Mutations of a minibinder against a Limibacter armeniacum nuclease-like protein

The target was the PD-(D/E)XK nuclease-like domain-containing protein of Limibacter armeniacum.

Target sequence: MLKVNYKIITMPEEDYRHLPALSNSDLTVAKHLLAGIPHNKPMAAFRFGRAVHMCLLEPERWKHHAQTTDTETALKVELLANAARQNEALVKLLAKCYTRKEQVVLWQDPITGIDCKARIDLLRERQLVADLKTTRVASLEGFISDAERFDYDRQMAFYGMAIQPKRYLLAGTSKKKLGSVYFISLAQDDHFILRGKQKVAAIIRALQKQPAVLRQVLEARNP

Starting binder: DLAKLLANNPESFKAFLKVIKEFKKDYADENGNMTEESRKDFLEQLKELFRYFVELMRARERAR

Structure prediction before any mutation:
């Protein structure tokens, strides 16, 4: 097994977005470009999900951000976050004192030399990578289907390249069934994670062979 | 004193009514029609949504 050297840093989200390295969202853009299909990002849903993450993981930052957010959107975020905080398992996850939140992780793929970055919701080095999702589904089965549709296997495996956790956790907060949080917990050798590793490797190797596509991907994310 | 709480937070209550309108769409078809089961589910979740709203408003008033 190749050893991956990595670095964990606290930095503002804006600085993270401008780092000249490949992210999981860049892998999505690359997937679409390599397949010759257009990539459309639903910006309203993306912004809402980020706001809910901020409210749950960075409540002081949320207070500042809410001052420039329209009243309806801020209320939606706070209502969903408040409902999610009624879930005992989620609260315990968020309260664990050694879990690092919203940390930037930088590494280089040892095979291709491509620089990679991630901003991971919750991590404990070599133990846990966890990602919070907002979801419109009202069941665990629906959330598992979301995980298949949206390449959450690829995302978790991408983070695992650096952190090498024993366990991966996806936590889906339901926008429809308030207070419900659906958990997908996976060991490092789970088929879901192994499949995600294959997806990551395929995209990164294709980008190595096509530097123009890699440049396009890195330039396209400049919002 | 719920009436007083709502009277003290008029912009938040106005925003909440808009949130309810959007929330209802998750239970209705594209024509705004609901099955009986969907209507019951919506009303159950609306009770929870209102409870969370009242708690948020009370928390804000305590912070003033």
């Amino acid at each position: 097994m190749l050893k991956v050297n990595y670095k964990i840093i606290t930095m503002p989200e804006e600085d993270y977005r401008h780092l000249p390295a490949l992210s999981n969202s860049d892998l999505t853009v690359a997937k679409h470009l390599l397949a010759g299909i257009p990539h459309n990002k639903p910006m309203a849903a993306f912004r809402f999900g980020r706001a809910v993450h901020m409210c749950l993981l960075e409540p002081e930052r949320w207070k500042h951000h809410a001052q420039t957010t329209d009243t309806e959107t801020a209320l939606k975020v706070e209502l969903l976050a408040n409902a999610a905080r009624q879930n005992e398992a989620l609260v315990k996850l968020l309260a664990k004192c050694y879990t690092r939140k919203e940390q930037v992780v930088l590494w280089q793929d040892p095979i291709t030399g491509i620089d990679c970055k991630a901003r991971i919701d919750l991590l404990r080095e070599r133990q846990l990578v966890a990602d919070l999702k907002t979801t419109r589904v009202a069941s665990l089965e629906g959330f598992i289907s979301d995980a298949e549709r949206f390449d959450y296997d690829r995302q978790m495996a991408f983070y695992g390249m650096a952190i090498q956790p024993k366990r991966y956790l996806l936590a889906g907060t339901s926008k429809k069934k308030l207070g419900s949080v659906y958990f997908i917990s996976l060991a490092q050798d789970d088929h879901f994670i192994l499949r995600g590793k294959q997806k990551v490797a395929a995209i990164i190797r294709a980008l190595q062979k096509q530097p123009a596509v890699l440049r396009q991907v890195l330039e396209a994310r400049n919002p | 004193d719920l009436a007083k709480l709502l009277a003290n937070n008029p912009e938040s209550f106005k925003a909440f009514l808009k949130v309810i309108k959007e929330f209802k769409k998750d239970y209705a078809d594209e024509n705004g029609n609901m099955t009986e089961e969907s209507r019951k589910d919506f009303l159950e979740q609306l009770k929870e949504l209102f409870r969370y709203f009242v708690e948020l408003m009370r928390a804000r008033e305590r912070a003033r």

Every structure and every change in binding described here was computed, not measured.

1. The first mutant combined K18R, Y52T and L56H. Binder K18 had rested against target E72, Y52 against target A83, Q86 and L178, and L56 against target E78 and L79. The predicted effect was much weaker binding. R18 formed a salt bridge, and T52 and H56 hydrogen-bonded to target N82 and E78, respectively. However, the binder shifted, F16 left target L75 and L79, and Y27 lost its hydrogen bond to the target backbone. The new polar contacts apparently could not replace the lost packing.

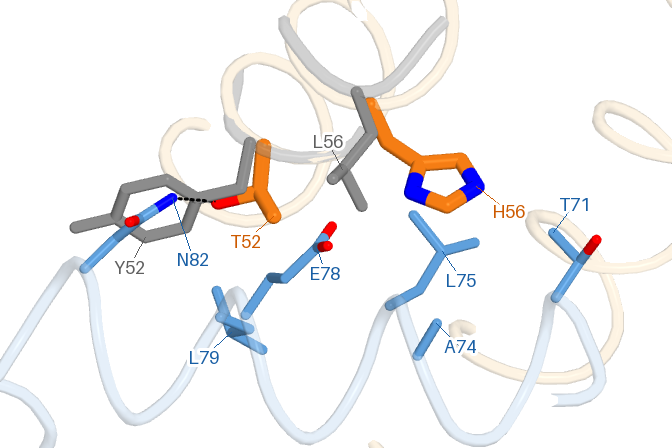
Y52T and L56H near target L75, E78, L79 and N82, with the old binder laid onto the new pose (old side chains gray, new ones orange, target residues blue). Throughout, dashed lines are the polar contacts of just the one model drawn; the text follows the consensus of the predictions, so the two can differ.

2. A15N and Q45E altered an alanine that lay against target T71 and E72, and a glutamine that touched target K177 and hydrogen-bonded to the backbone of L178. After these mutations, the predicted affinity was lower. N15 gained a hydrogen bond to T71, but E45 lacked the backbone bond, and binder F16 and F23 lost contact with target L75 and L178, respectively. Those losses probably outweighed the gain.

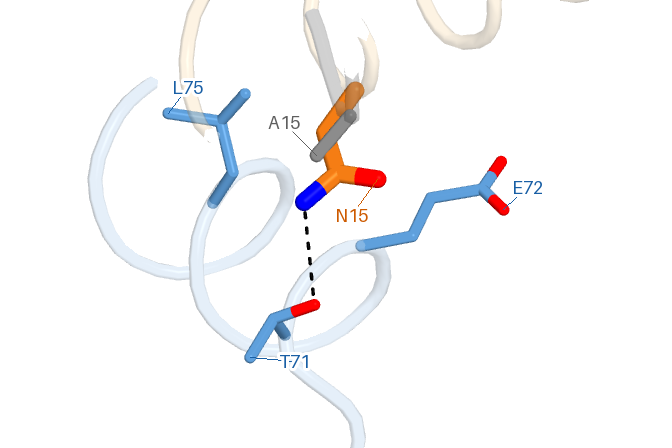
A15N beside target T71, E72 and L75.

3. Y52H and L56A replaced the tyrosine covering target A83, Q86 and L178 and the leucine covering target E78 and L79. The computed effect on affinity was detrimental. H52 no longer reached L178, and A56 only grazed target N82. Both side chains were smaller, and probably left the target's leucines less well buried.

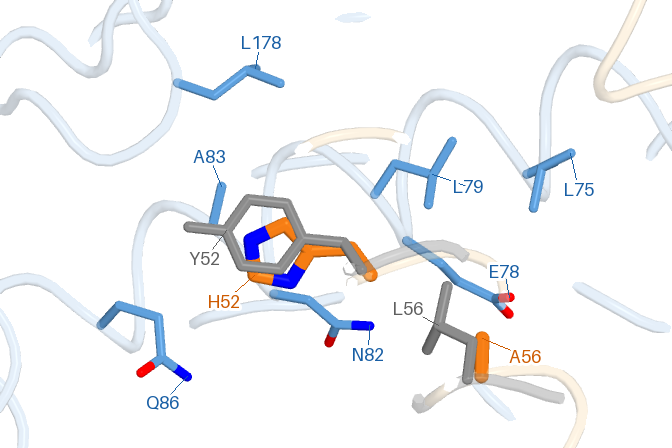
Y52H and L56A with target E78, L79, N82, A83, Q86 and L178.

4. F53M and L56F changed the binder residues lying on target L75 and on target E78 and L79, respectively. Modelling suggested poorer binding. M53 made only marginal contact with L79, while F56 spread across target T71, A74, L75 and E78. Binder F16 lost L79, and R60 lost its salt bridge to E78. The ring at 56 may have been too bulky to leave neighbouring contacts intact.

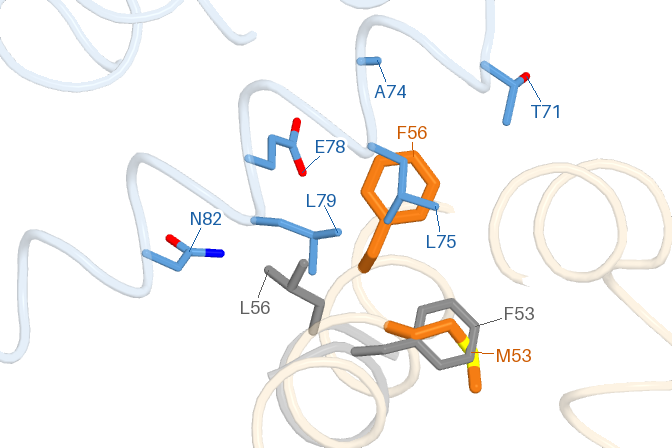
L56F and F53M with target T71, A74, L75, E78 and L79.

5. This mutant carried E11D, F23L and Y52F. Binder E11 had scarcely reached target T71, F23 had leaned on target L178, and Y52 on target A83, Q86 and L178. Put simply, the binder was predicted to hold less tightly. D11 remained peripheral, and F52 kept the tyrosine's partners and added target G179. L23, however, lost L178, and binder F16 lost L75 and L79. Thinner hydrophobic packing was a plausible cause.

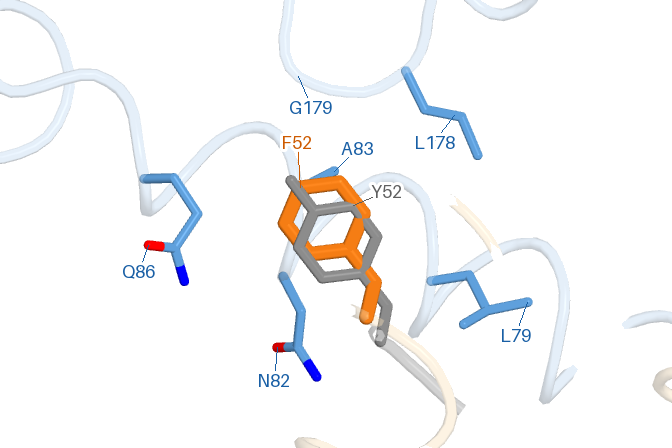
Y52F with target A83, Q86, L178 and G179.

6. Q45M and R60K replaced the glutamine bonded to the backbone of target L178 and the arginine paired with target E78. Relative to the baseline, the predicted affinity was far lower. K60 preserved the salt bridge. M45 lay against L178, but its side chain could not donate a hydrogen bond, and binder F23 lost its own contact with that leucine. Disruption at this target loop seemed the likelier cause, although the lysine may have contributed.

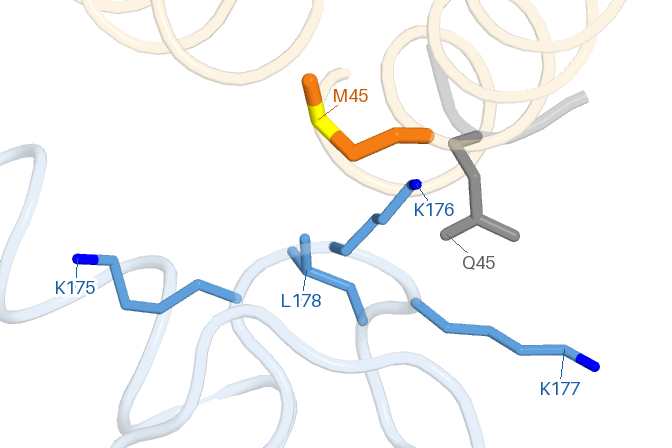
Q45M beside target K175, K176, K177 and L178.

7. E11L and L49K changed a binder residue on the fringe of target T71 and a leucine that bridged target L79 and L178. The likely effect, by computation, was weaker binding. L11 stayed on the fringe. K49 kept L178 but not L79, and binder F23 lost L178. Placing a charge among leucines was probably costly, since a lysine's amino group favors water or a polar partner.

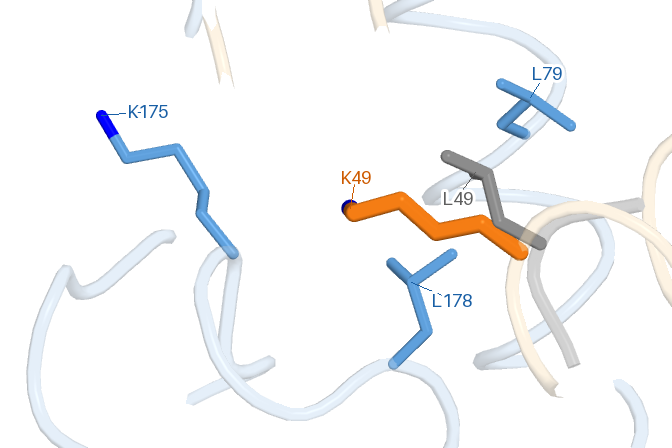
L49K with target L79, K175 and L178.

8. Y52F and F53A altered adjacent aromatic residues, the first on target A83, Q86 and L178 and the second on target L75. Afterwards, the modelled affinity was lower. F52 retained its partners and gained a backbone hydrogen bond with target N82, while binder E11 bonded to target T71. A53 lost L75 and merely brushed L79, so removal of that ring was the more plausible liability.

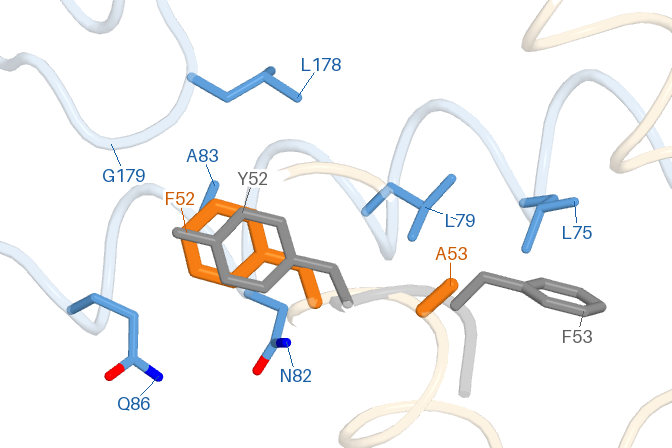
Y52F and F53A with target L75, L79, N82, A83, Q86 and L178.

9. V19I, E55Q and L56I came together. Binder V19 had touched target K76, E55 had no stable partner, and L56 had touched target E78 and L79. The predicted effect on affinity was beneficial. I19 reached E72, L75 and L79 as well as K76, I56 added L75 and N82, and Q55 lightly approached N82 and Q86. Modest changes in aliphatic shape seemed to fill out the contact with the target helix, though no mutation could be credited alone. This mutant became the baseline.

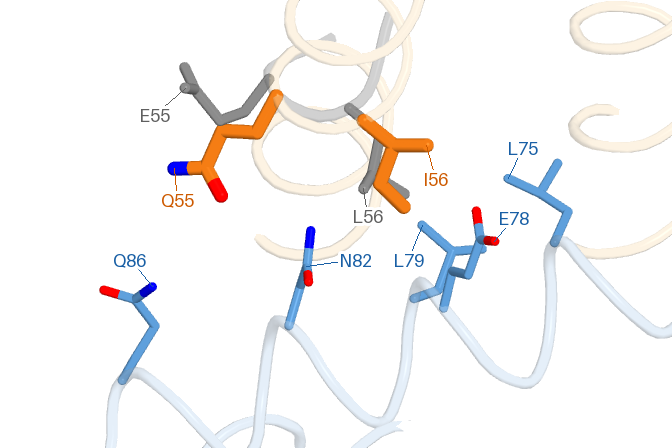
L56I and E55Q with target L75, E78, L79, N82 and Q86.

10. On the new baseline, E48L replaced a glutamate with no lasting target contact, and I56V shortened the residue lying on target L75, E78, L79 and N82. The calculations suggested better binding. L48 just reached target L178, and V56 kept its partners except L75. Binder Q55 gained a hydrogen bond to N82, and Y52 settled against L178 while leaving N82, although L49 lost L79. The new bond and a less polar setting for L178 may both have helped. Both mutations joined the baseline, from which each later mutant was made.

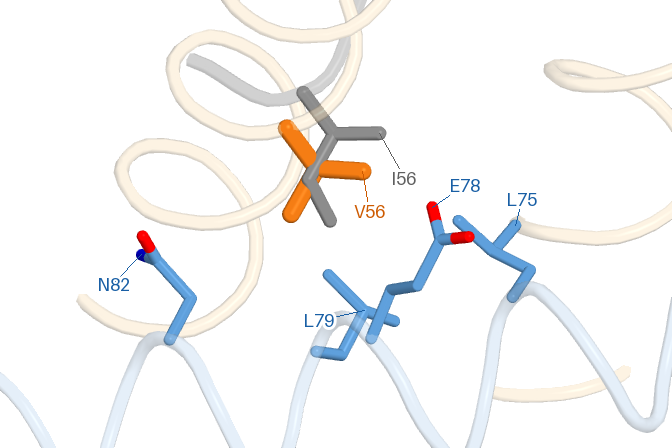
I56V with target L75, E78, L79 and N82.

11. K14E and K21A changed binder lysines with no persistent target contact, while Q45E changed the glutamine at target K177 and L178. In short, a looser hold was predicted. E14 and A21 found no partners, and E45 this time kept both the K177 contact and the backbone bond. Only the contact between binder F16 and target L75 was lost, so the contacts offered little explanation.

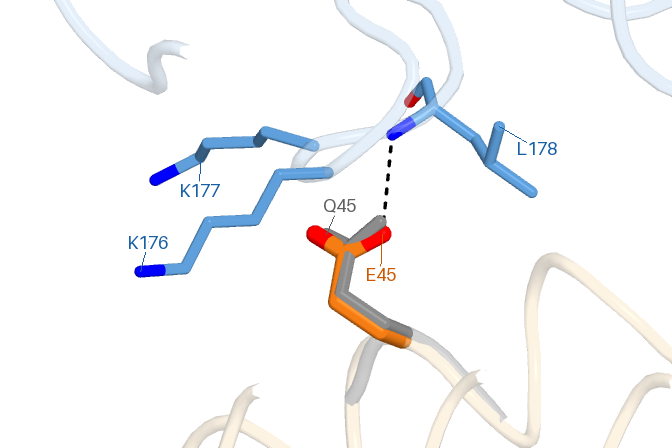
Q45E beside target K176, K177 and L178.

12. The next mutant combined Y27W, Y52F and F53L. Binder Y27 had lain against target K176 and hydrogen-bonded to its backbone, Y52 had covered target A83, Q86 and L178, and F53 had covered target L75. Its computed affinity fell below the baseline's. W27 kept the packing without the bond, L53 moved to target L79, and binder F16 lost L75 and L79. Broader contact by F52 and a salt bridge from binder D26 to target R136 apparently did not compensate.

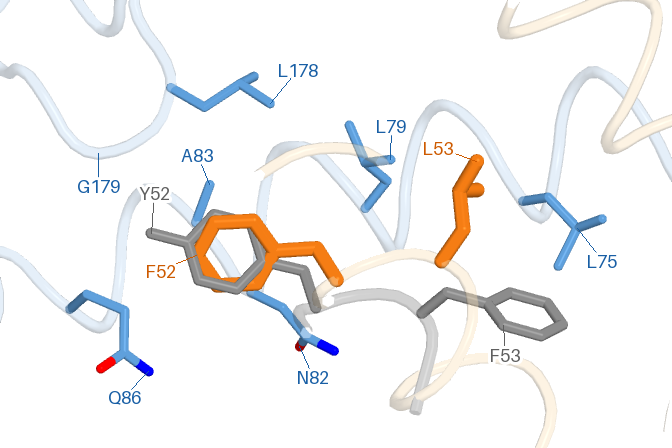
Y52F and F53L with target L75, L79, N82, A83, Q86 and L178.

13. F23H and Q45E changed the phenylalanine resting on target L178 and the glutamine bonded to that leucine's backbone. The expected effect was weaker binding. H23 and E45 only skimmed the target's K175–L178 loop. Binder F16 also lost target L75 and L79, and I19 lost target E72. Loosening both loop contacts at once may have unsettled the packing along the target helix.

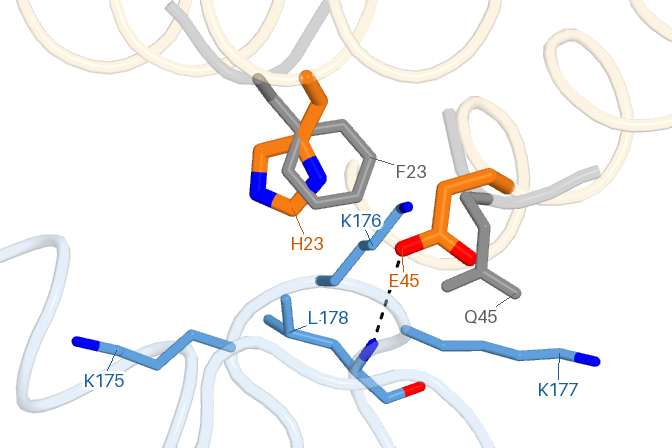
Q45E and F23H beside target K175, K176, K177 and L178.

14. E11F, Q45F and Y52F placed phenylalanines where the binder had grazed target T71, bonded to the backbone of L178, and covered A83, Q86 and L178, respectively. After these mutations, the predicted affinity was far lower. No reliable binding arrangement emerged, so new contacts could not be assigned. Exchanging the amide at 45 for a bulky ring was one possible cause.

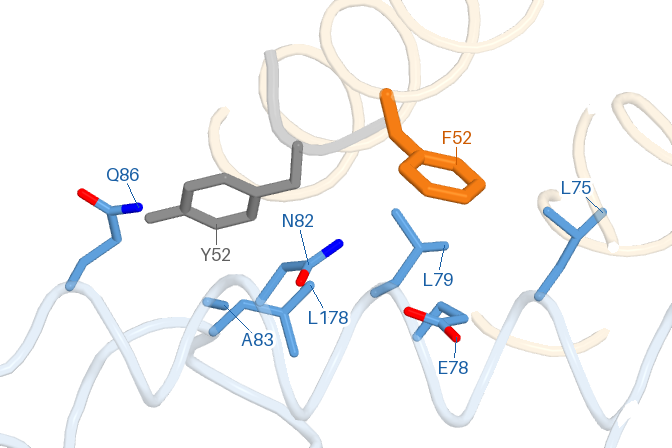
Y52F with target L79, N82, A83, Q86 and L178.

15. K18R and F23H replaced the binder residues touching target E72 and L178, respectively. Little effect on affinity was predicted. R18 formed a salt bridge with E72, and H23 lay against target K176. Binder Q45 gained packing on L178, while F16 lost target L75. Gains and losses may have balanced. Because F23H was tolerated here, Q45E became the stronger suspect in mutant 13.

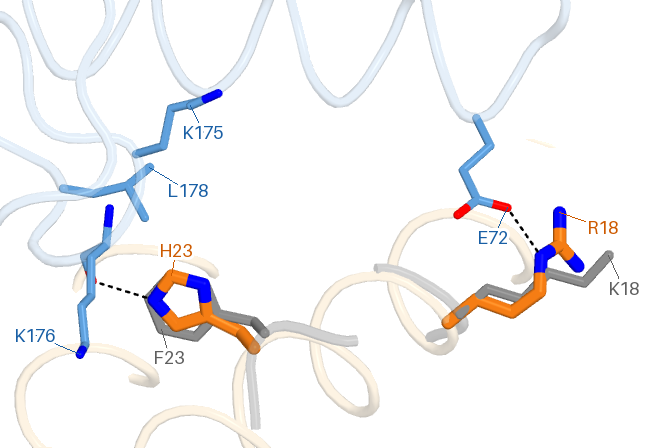
F23H and K18R with target E72, K175, K176 and L178.

16. A15R, Y52R and R60L changed the alanine against target T71 and E72, the tyrosine over target A83, Q86 and L178, and the arginine paired with target E78. Modelling suggested much poorer binding, and it produced no trustworthy placement of the binder. Long, charged side chains at two packing positions and removal of the salt-bridging arginine could each have contributed.

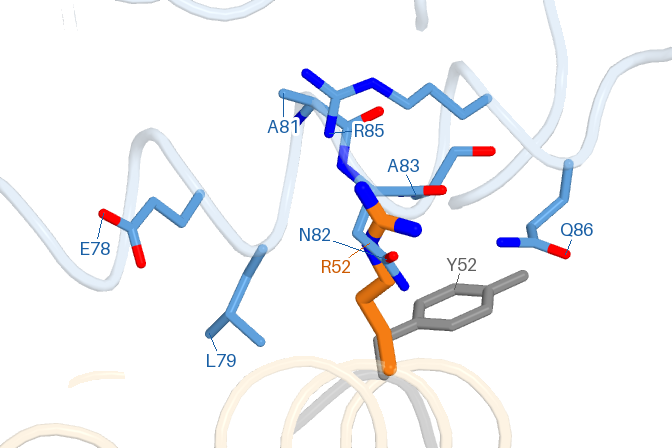
Y52R near target N82, A83, R85 and Q86, with the mutant laid onto the earlier design's pose.

17. This mutant carried K18H, Y52F and V56I. Binder K18 had touched target E72, Y52 target A83, Q86 and L178, and V56 target E78, L79 and N82. Put simply, it was predicted to bind about as tightly as the baseline. H18 hydrogen-bonded to E72, F52 traded L178 for N82, and I56 traded N82 for L75. Binder L49 regained L79, but Q55 lost its bond to N82. These conservative changes seemed to redistribute contacts without a net gain.

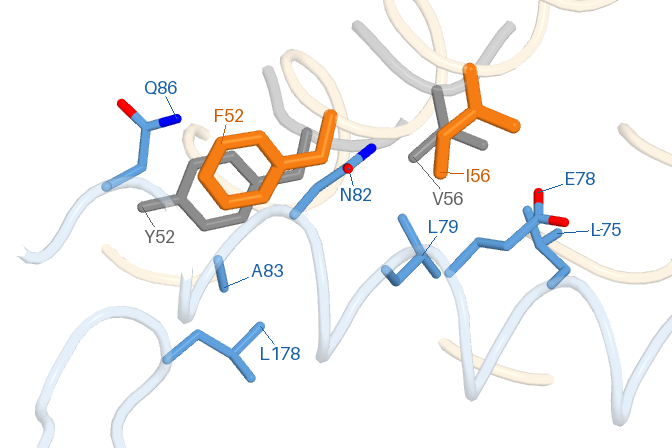
Y52F and V56I with target L75, E78, L79, N82, A83 and Q86.

The best design was mutant 10, which differed from the start by V19I, E48L, E55Q and L56V. It was predicted to bind far better than the starting binder, with a confidently modelled interface.

Final binder: DLAKLLANNPESFKAFLKIIKEFKKDYADENGNMTEESRKDFLEQLKLLFRYFVQVMRARERAR

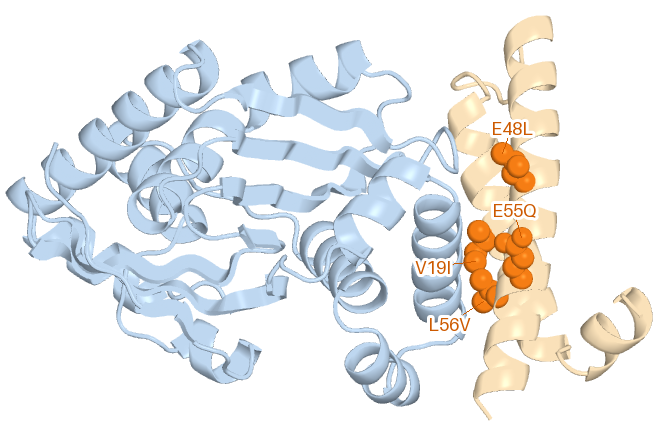
The final complex, with the target pale blue, the binder pale orange and the side chains that differ from the start shown as orange spheres.

The predictions favored a binder whose second and third helices covered target L75, L79 and L178 with hydrophobic side chains. On the binder, this meant F16, I19 and F53 against the target helix, F23 and L49 against the loop at L178, and a small alanine at 15. Position 52 suited a large aromatic ring, preferably tyrosine, although phenylalanine was tolerated in one combination. Position 56 suited a branched aliphatic residue such as valine or isoleucine, and L48 accompanied one improvement.

Around this core, the favored polar contacts joined binder Y27 and Q45 to the backbone of target K176 and L178, binder Q55 to target N82, and binder R60 to target E78. Position 18, facing target E72, appeared to accept lysine, arginine or histidine.

The predictions disfavored every mutant that replaced A15, Q45, F53 or R60, as well as those with lysine at 49, threonine, histidine or arginine at 52, or alanine, histidine or phenylalanine at 56. Because mutations always came in groups, these preferences remained inferences. Overall, the models favored small refinements that preserved the hydrophobic core over new polar bonds gained at its expense.